Student: How does a nanobody grip a surface that mixes greasy and aromatic side chains with charged ones? Burying carbon is favorable, but polar groups stripped of water need new partners.

The target is a DUF2384 domain-containing protein from Pseudomonadaceae: MRKKPSVRKQSVPLSSGQYNKVLERAISVFGNQKLAEEWLGRPCRYFNGEMPSAIITDPVGLQAVEAYLQRIEHGVYQ

The starting nanobody is: QLQLVESGGGLVQAGGSMRLSCAASRNFDDVLTGWHRQAPGKQRELVAKIFLDSTNYADSVKGRFTISRDNTKNTVYLQMNSLKVEDTAVYYCAALDLETDEAYWGQGTQVTVSS

Predicted complex (target, then binder):
């Protein structure tokens, strides 16, 4: 049986600590865990139609989502 | 287009209460709405925010300020109790569309707390 070659992507391992930090910041923005998790799993135009939860597995995406949430958490709107 | 108009500011004695209103030109319960303030010589800071039924407050105002929304009037309120001199600032209403990162700001209303 031939298996498709896996793509070796250097992603930052999304430790429970890293996910929890993103989730905590999202909770601060959206007000509760249910809403924060829903946002994390919803395609977002600001992120070119990607789900935040999907892009945080990549170091650049993680930084982008964290910066977005941190800005909004502190009321810094662009 | 979303237009926001603040009202309710003015002069109040320390320990007193005041309610600010932010009237929106359309229904806005689907956006993050909040109050910000800017004291003389300081950067603007978030005071309180509301999204759907969830609210959050800056530590400096927790227990004293309450944000609420009346969707029948397209209005967000900030009830400010136990006011302190350090609450003196221009208060701005803001709304943020979380899908597009577009922000809408009111012109601000002055709150002055005298000792």
């Amino acid at each position: 049986m031939r298996k498709k070659p896996s793509v070796r992507k250097q992603s930052v391992p999304l430790s429970s600590g890293q996910y929890n930090k993103v989730l905590e910041r999202a909770i601060s923005v959206f007000g509760n865990q249910k809403l924060a998790e829903e946002w994390l799993g919803r395609p977002c135009r600001y992120f070119n139609g990607e789900m935040p939860s999907a892009i945080i597995t990549d170091p650049v995406g993680l930084q982008a989502v964290e910066a977005y949430l941190q800005r909004i958490e502190h009321g810094v709107y662009q | 287009q979303l237009q926001l108009v603040e009202s309710g500011g003015g002069l109040v004695q320390a320990g007193g209460s005041m309610r600010l209103s932010c009237a929106a030109s359309r229904n806005f319960d689907d956006v993050l709405t909040g109050w910000h303030r800017q004291a003389p010589g300081k950067q603007r800071e978030l005071v309180a925010k509301i999204f759907l039924d969830s609210t959050n407050y800056a530590d400096s105002v927790k227990g004293r300020f309450t944000i609420s929304r009346d969707n029948t009037k397209n209005t967000v309120y900030l009830q400010m109790n136990s006011l302190k001199v350090e609450d003196t600032a221009v208060y701005y209403c803001a709304a943020l569309d979380l899908e597009t990162d577009e922000a809408y700001w009111g012109q601000g209303t002055q709150v002055t707390v005298s000792s």

Tutor: The site spans helices and loops, so shape matters alongside chemistry. All structures and binding effects here come from computation, not experiment. Numbering runs sequentially along each chain, without an antibody scheme. Each mutant is made from the template, meaning the best design so far.

Student: What does N56L do in CDR2?

Tutor: It is inferior by the score. Binder N56 only grazes target S28 and G31, and the mutant has no reliable predicted pose. A polar amide may suit this rim position better than leucine.

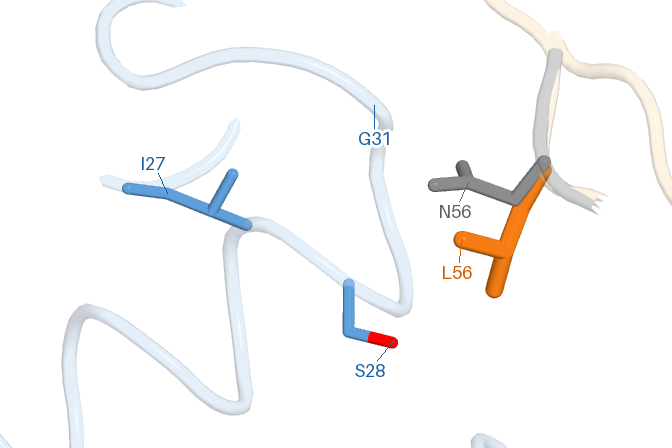
N56L overlaid on the template's pose near target S28 and G31, with the old side chain gray, the new one orange and target residues blue. The close-ups each come from a single predicted structure, whose polar contacts are dashed; the description keeps to bonds found in a majority of the models.

Student: And S54Y in CDR2 with L96I in CDR3?

Tutor: That pair is less likely to bind, by the model. In the template, S54 rests against target G31, and L96 against target I72 and Y77. The mutant's placement is uncertain. Either a bulky ring or altered branching could spoil the fit.

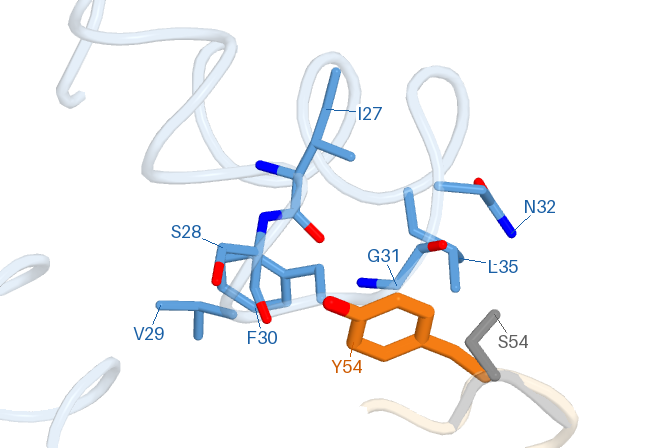
S54Y overlaid on the template's pose near target F30, G31 and N32.

Student: What about K49M in CDR2?

Tutor: By the score, it is inferior. Binder K49 lies against target V29, and the mutant cannot be placed with confidence. Methionine keeps a long, flexible chain, so the missing amino group may be what matters.

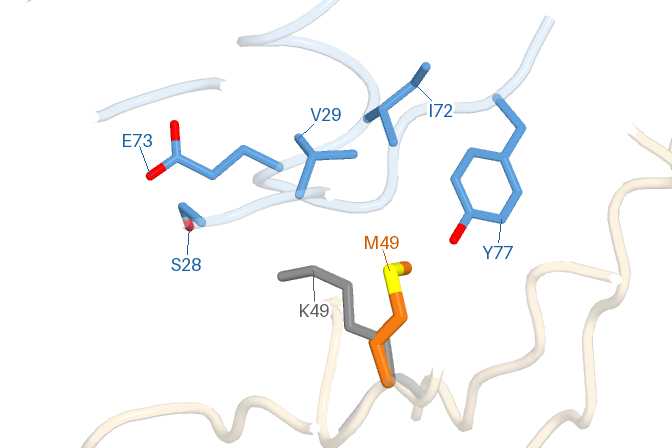
K49M overlaid on the template's pose near target S28, V29 and Y77.

Student: How does L32Y fare in CDR1?

Tutor: The model makes it less likely to bind. Binder L32 lightly brushes target V29, I72 and Y77. No dependable pose emerges for tyrosine, which may be too large or polar for that space.

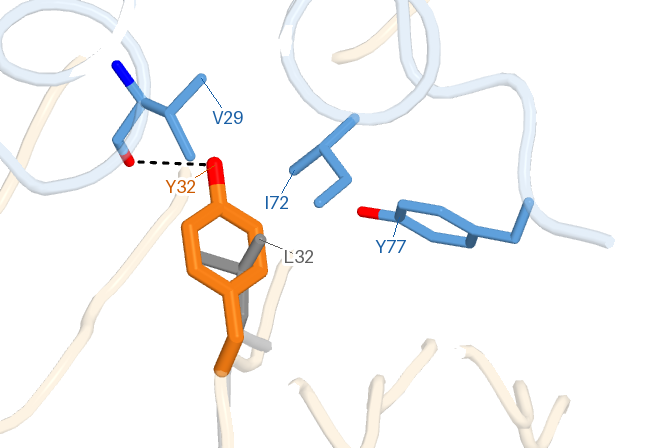
L32Y beside target V29, I72 and Y77.

Student: What happens with E99Y in CDR3?

Tutor: It is superior by the score and becomes the template. Binder E99 hydrogen-bonds to the backbones of target R45 and Y46. Y99 instead lies against target W39 and R42, with a backbone-to-backbone bond to R45. The ring plausibly helps by covering tryptophan and arginine surfaces. Meanwhile, target Y68 trades a hydrogen bond with binder L98's backbone for one with binder D101, and binder F51 leaves target F30.

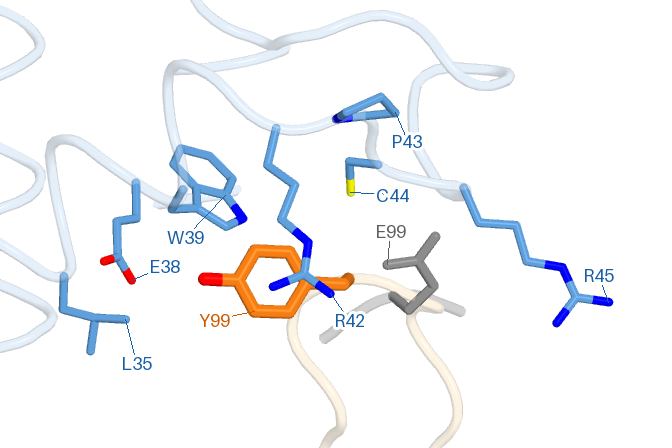
E99Y beside target W39, R42 and R45.

Student: And L96F in CDR3?

Tutor: This mutant is far less likely to bind, by the model. Binder L96 contacts target I72 and Y77, whereas the phenylalanine version has no trustworthy pose. The larger ring may not fit in this sequence context.

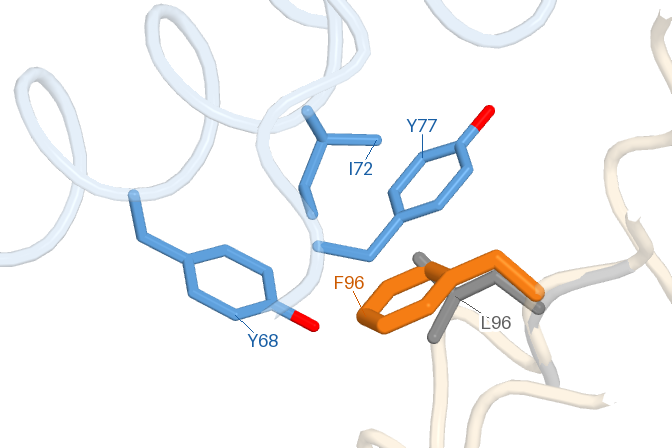
L96F beside target Y68, I72 and Y77.

Student: What does F51Y do in CDR2?

Tutor: It is about level by the score, so the template stays. Either ring rests on target L35, and the added hydroxyl finds no evident partner.

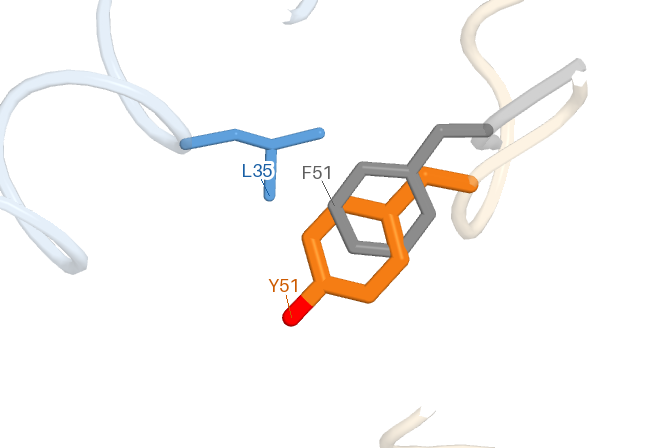
F51Y beside target L35.

Student: What about F51Y and L96F together?

Tutor: The pair is far superior by the score, and both edits enter the template. The binder shifts. Y51 reaches target F30 as well as L35, while F96 meets target Y68, I72 and V76, where leucine meets I72 and Y77. Binder L32 settles onto target V29, F30 and I72. In exchange, binder A94 leaves target Y77, and binder L98 loses target F30 and a backbone bond to W39. Neither edit helps alone, suggesting that together they permit a different seating on the hydrophobic patch.

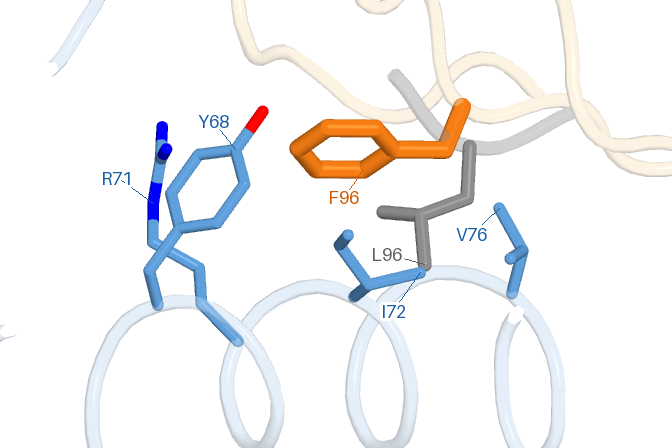
L96F near target Y68, I72 and V76, with the old binder overlaid on the new pose.

Student: What if Y51F and Y99E restore those starting residues?

Tutor: Binding is about as likely, by the model, and the template keeps both tyrosines. F51 retains target F30 but loses L35, and either residue at binder position 99 makes a backbone hydrogen bond with target R45. So F96 does not strictly need Y51: it also fares well with F51 when position 99 is glutamate. The contacts do not explain this interdependence.

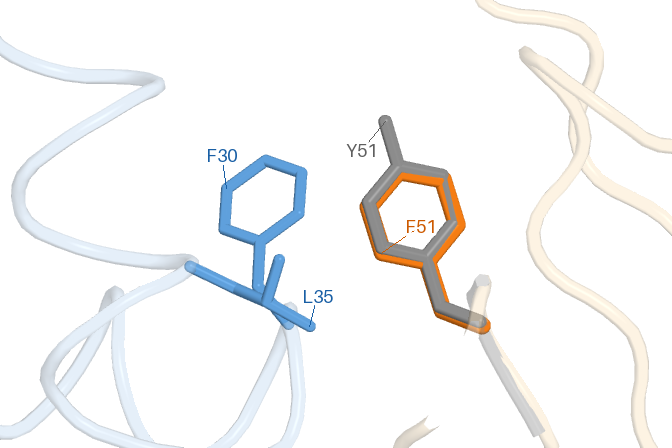
Y51F beside target F30 and L35.

Student: How about S54R with L98W, in CDR2 and CDR3?

Tutor: By the score, that is far inferior. Binder S54 sits against target G31, while L98 skims target F30, R45, Y68 and I72. The mutant has no convincing pose. Both edits add bulk, so crowding is plausible, but neither can be singled out.

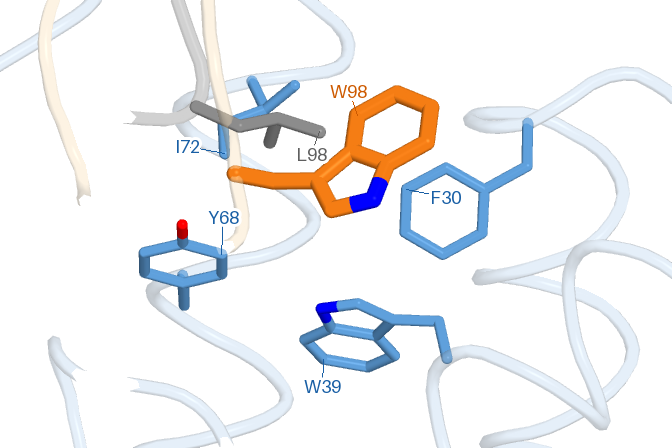
L98W beside target F30, W39, Y68 and I72.

Student: And K49A in CDR2 with A95L in CDR3?

Tutor: Binding becomes far less likely, by the model. In this template, K49 hydrogen-bonds to the backbone of target S28 and leans on Y77, while A95 hardly reaches target V76. The mutant's pose is unresolved. Alanine cannot supply lysine's bond, though the larger leucine could also be responsible.

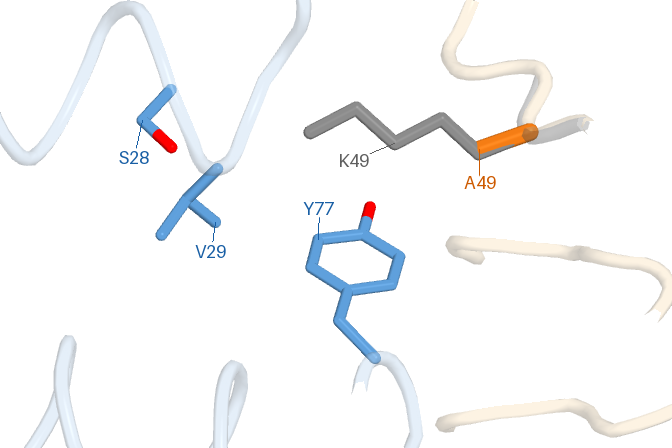
K49A overlaid on the template's pose near target S28, V29 and Y77.

Student: What does L52F do in CDR2?

Tutor: It comes out inferior by the score. Both side chains contact target L35, but the binder moves. Its L32 loses target V29, F30 and I72, while its H36, L46 and F96 gain target G75, H74 and Y77, respectively. Those gains apparently fail to repay the lost hydrophobic packing.

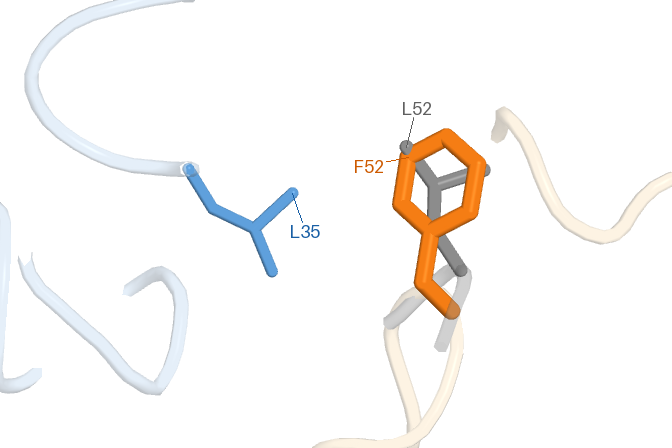
L52F beside target L35.

Student: What about D101Q in CDR3?

Tutor: The mutant is far inferior by the score. Binder D101 forms a salt bridge with target R45, nestles against Y46 and Y68, hydrogen-bonds to Y68 and has a backbone bond with R71. Glutamine yields no reliable pose. Being neutral and longer, it probably cannot reproduce that network.

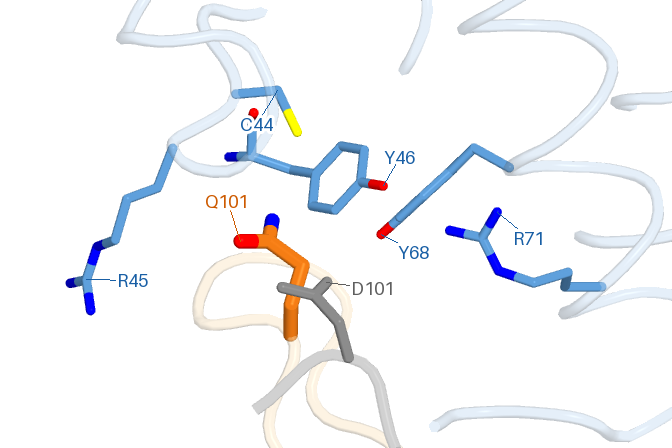
D101Q beside target R45, Y46, Y68 and R71.

Student: And L32Q in CDR1?

Tutor: By the model, it is far less likely to bind. Binder L32 sits among target V29, F30, I72 and Y77, and the mutant cannot be confidently positioned. An amide there would presumably give up water without finding enough polar partners.

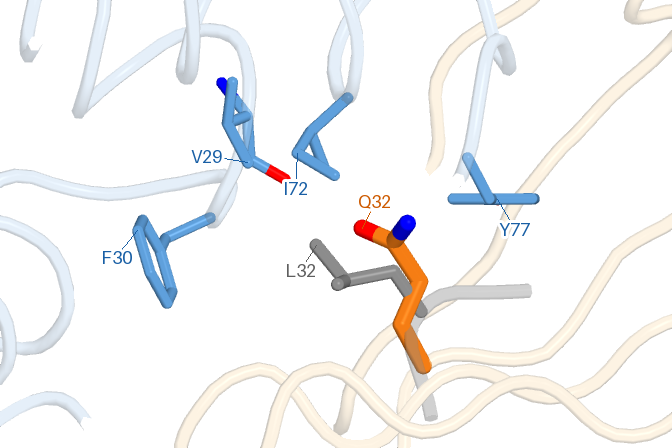
L32Q beside target V29, F30, I72 and Y77.

Student: What happens with F96P and L98P in CDR3?

Tutor: Together they are far inferior by the score. Binder F96 covers target Y68, I72 and V76, while L98 makes only glancing contacts. The mutant's placement is unclear. Proline restricts the backbone and lacks an amide hydrogen, so loop distortion, loss of the ring, or both could be responsible.

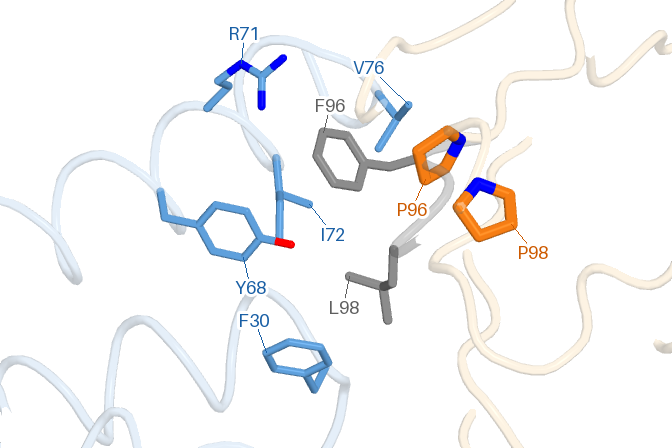
F96P and L98P overlaid on the template's pose near target F30, Y68, I72 and V76.

Student: How does L98A fare?

Tutor: It is more likely to bind, by the model, and joins the template. Where leucine skims the surface, A98 tucks against target F30 and W39, with a backbone hydrogen bond to W39. The smaller side chain may let the loop approach more closely. As the pose shifts, binder H36 gains target G75, and binder K49 touches target V29 and bonds to its backbone. Binder L32 loses target I72, binder L46 loses target Y77, and H36 gives up a bond to target V76's backbone.

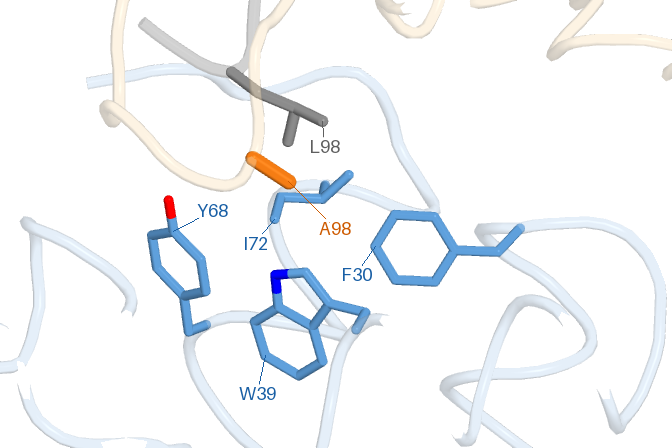
L98A beside target F30, W39, Y68 and I72.

Student: And F96Y?

Tutor: That edit is far inferior by the score. Binder F96 presses against target Y68, I72 and Y77. Tyrosine keeps the latter two but hydrogen-bonds to Y68 instead. Binder H36 loses target G75, binder A98 loses its packing with target W39, and binder K49 loses its bond to target V29. Accommodating the hydroxyl seems to cost more than its new bond returns.

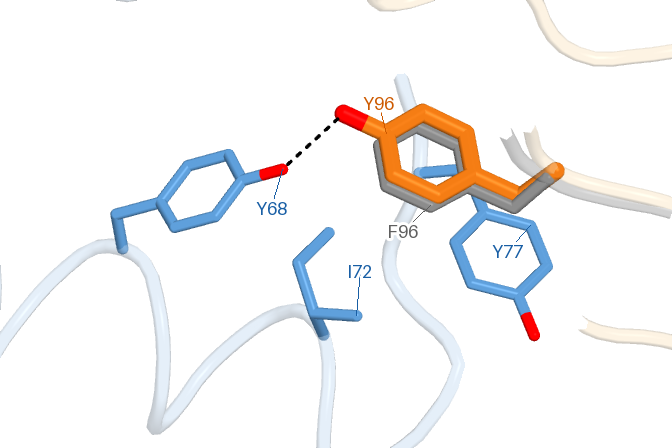
F96Y beside target Y68, I72 and Y77.

Student: Which design is best overall?

Tutor: The one carrying F51Y, L96F, L98A and E99Y. It is far superior to the start by the score, and its interface is predicted with confidence.

Its sequence is: QLQLVESGGGLVQAGGSMRLSCAASRNFDDVLTGWHRQAPGKQRELVAKIYLDSTNYADSVKGRFTISRDNTKNTVYLQMNSLKVEDTAVYYCAAFDAYTDEAYWGQGTQVTVSS

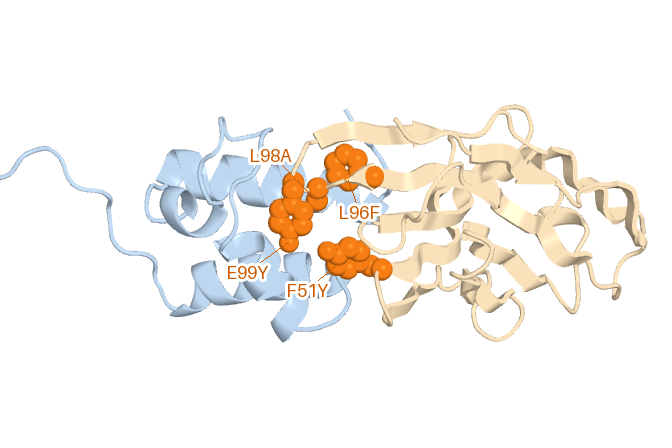
The whole complex, with the target pale blue, the binder pale orange and side chains that differ from the start as orange spheres.

Student: What does this target want from a binder?

Tutor: The predictions favor a closely fitted hydrophobic center. In CDR3, that means phenylalanine at 96 against target Y68, I72 and Y77, though its benefit depends on binder positions 51 and 99, and a small alanine at 98 against target F30 and W39. Tyrosine at 99 covers target W39 and R42, although glutamate can serve in some contexts. Around these, the model favors an aromatic ring at 51 and leucines at 32 and 52, while binder H36, A103 and W105 surround target Y77.

The favored polar residues are lysine at 49, reaching the backbone of target S28 and V29, and aspartate at 101, bonding to target Y68. Binder E102 pairs with target R45, though no edit tests it.

The predictions discourage tyrosine at 96, glutamine or tyrosine at 32, phenylalanine at 52, leucine at 56, methionine at 49 and glutamine at 101. Bulk at 54, 95 or 98 and prolines in CDR3 also look unfavorable, but that evidence comes only from paired edits.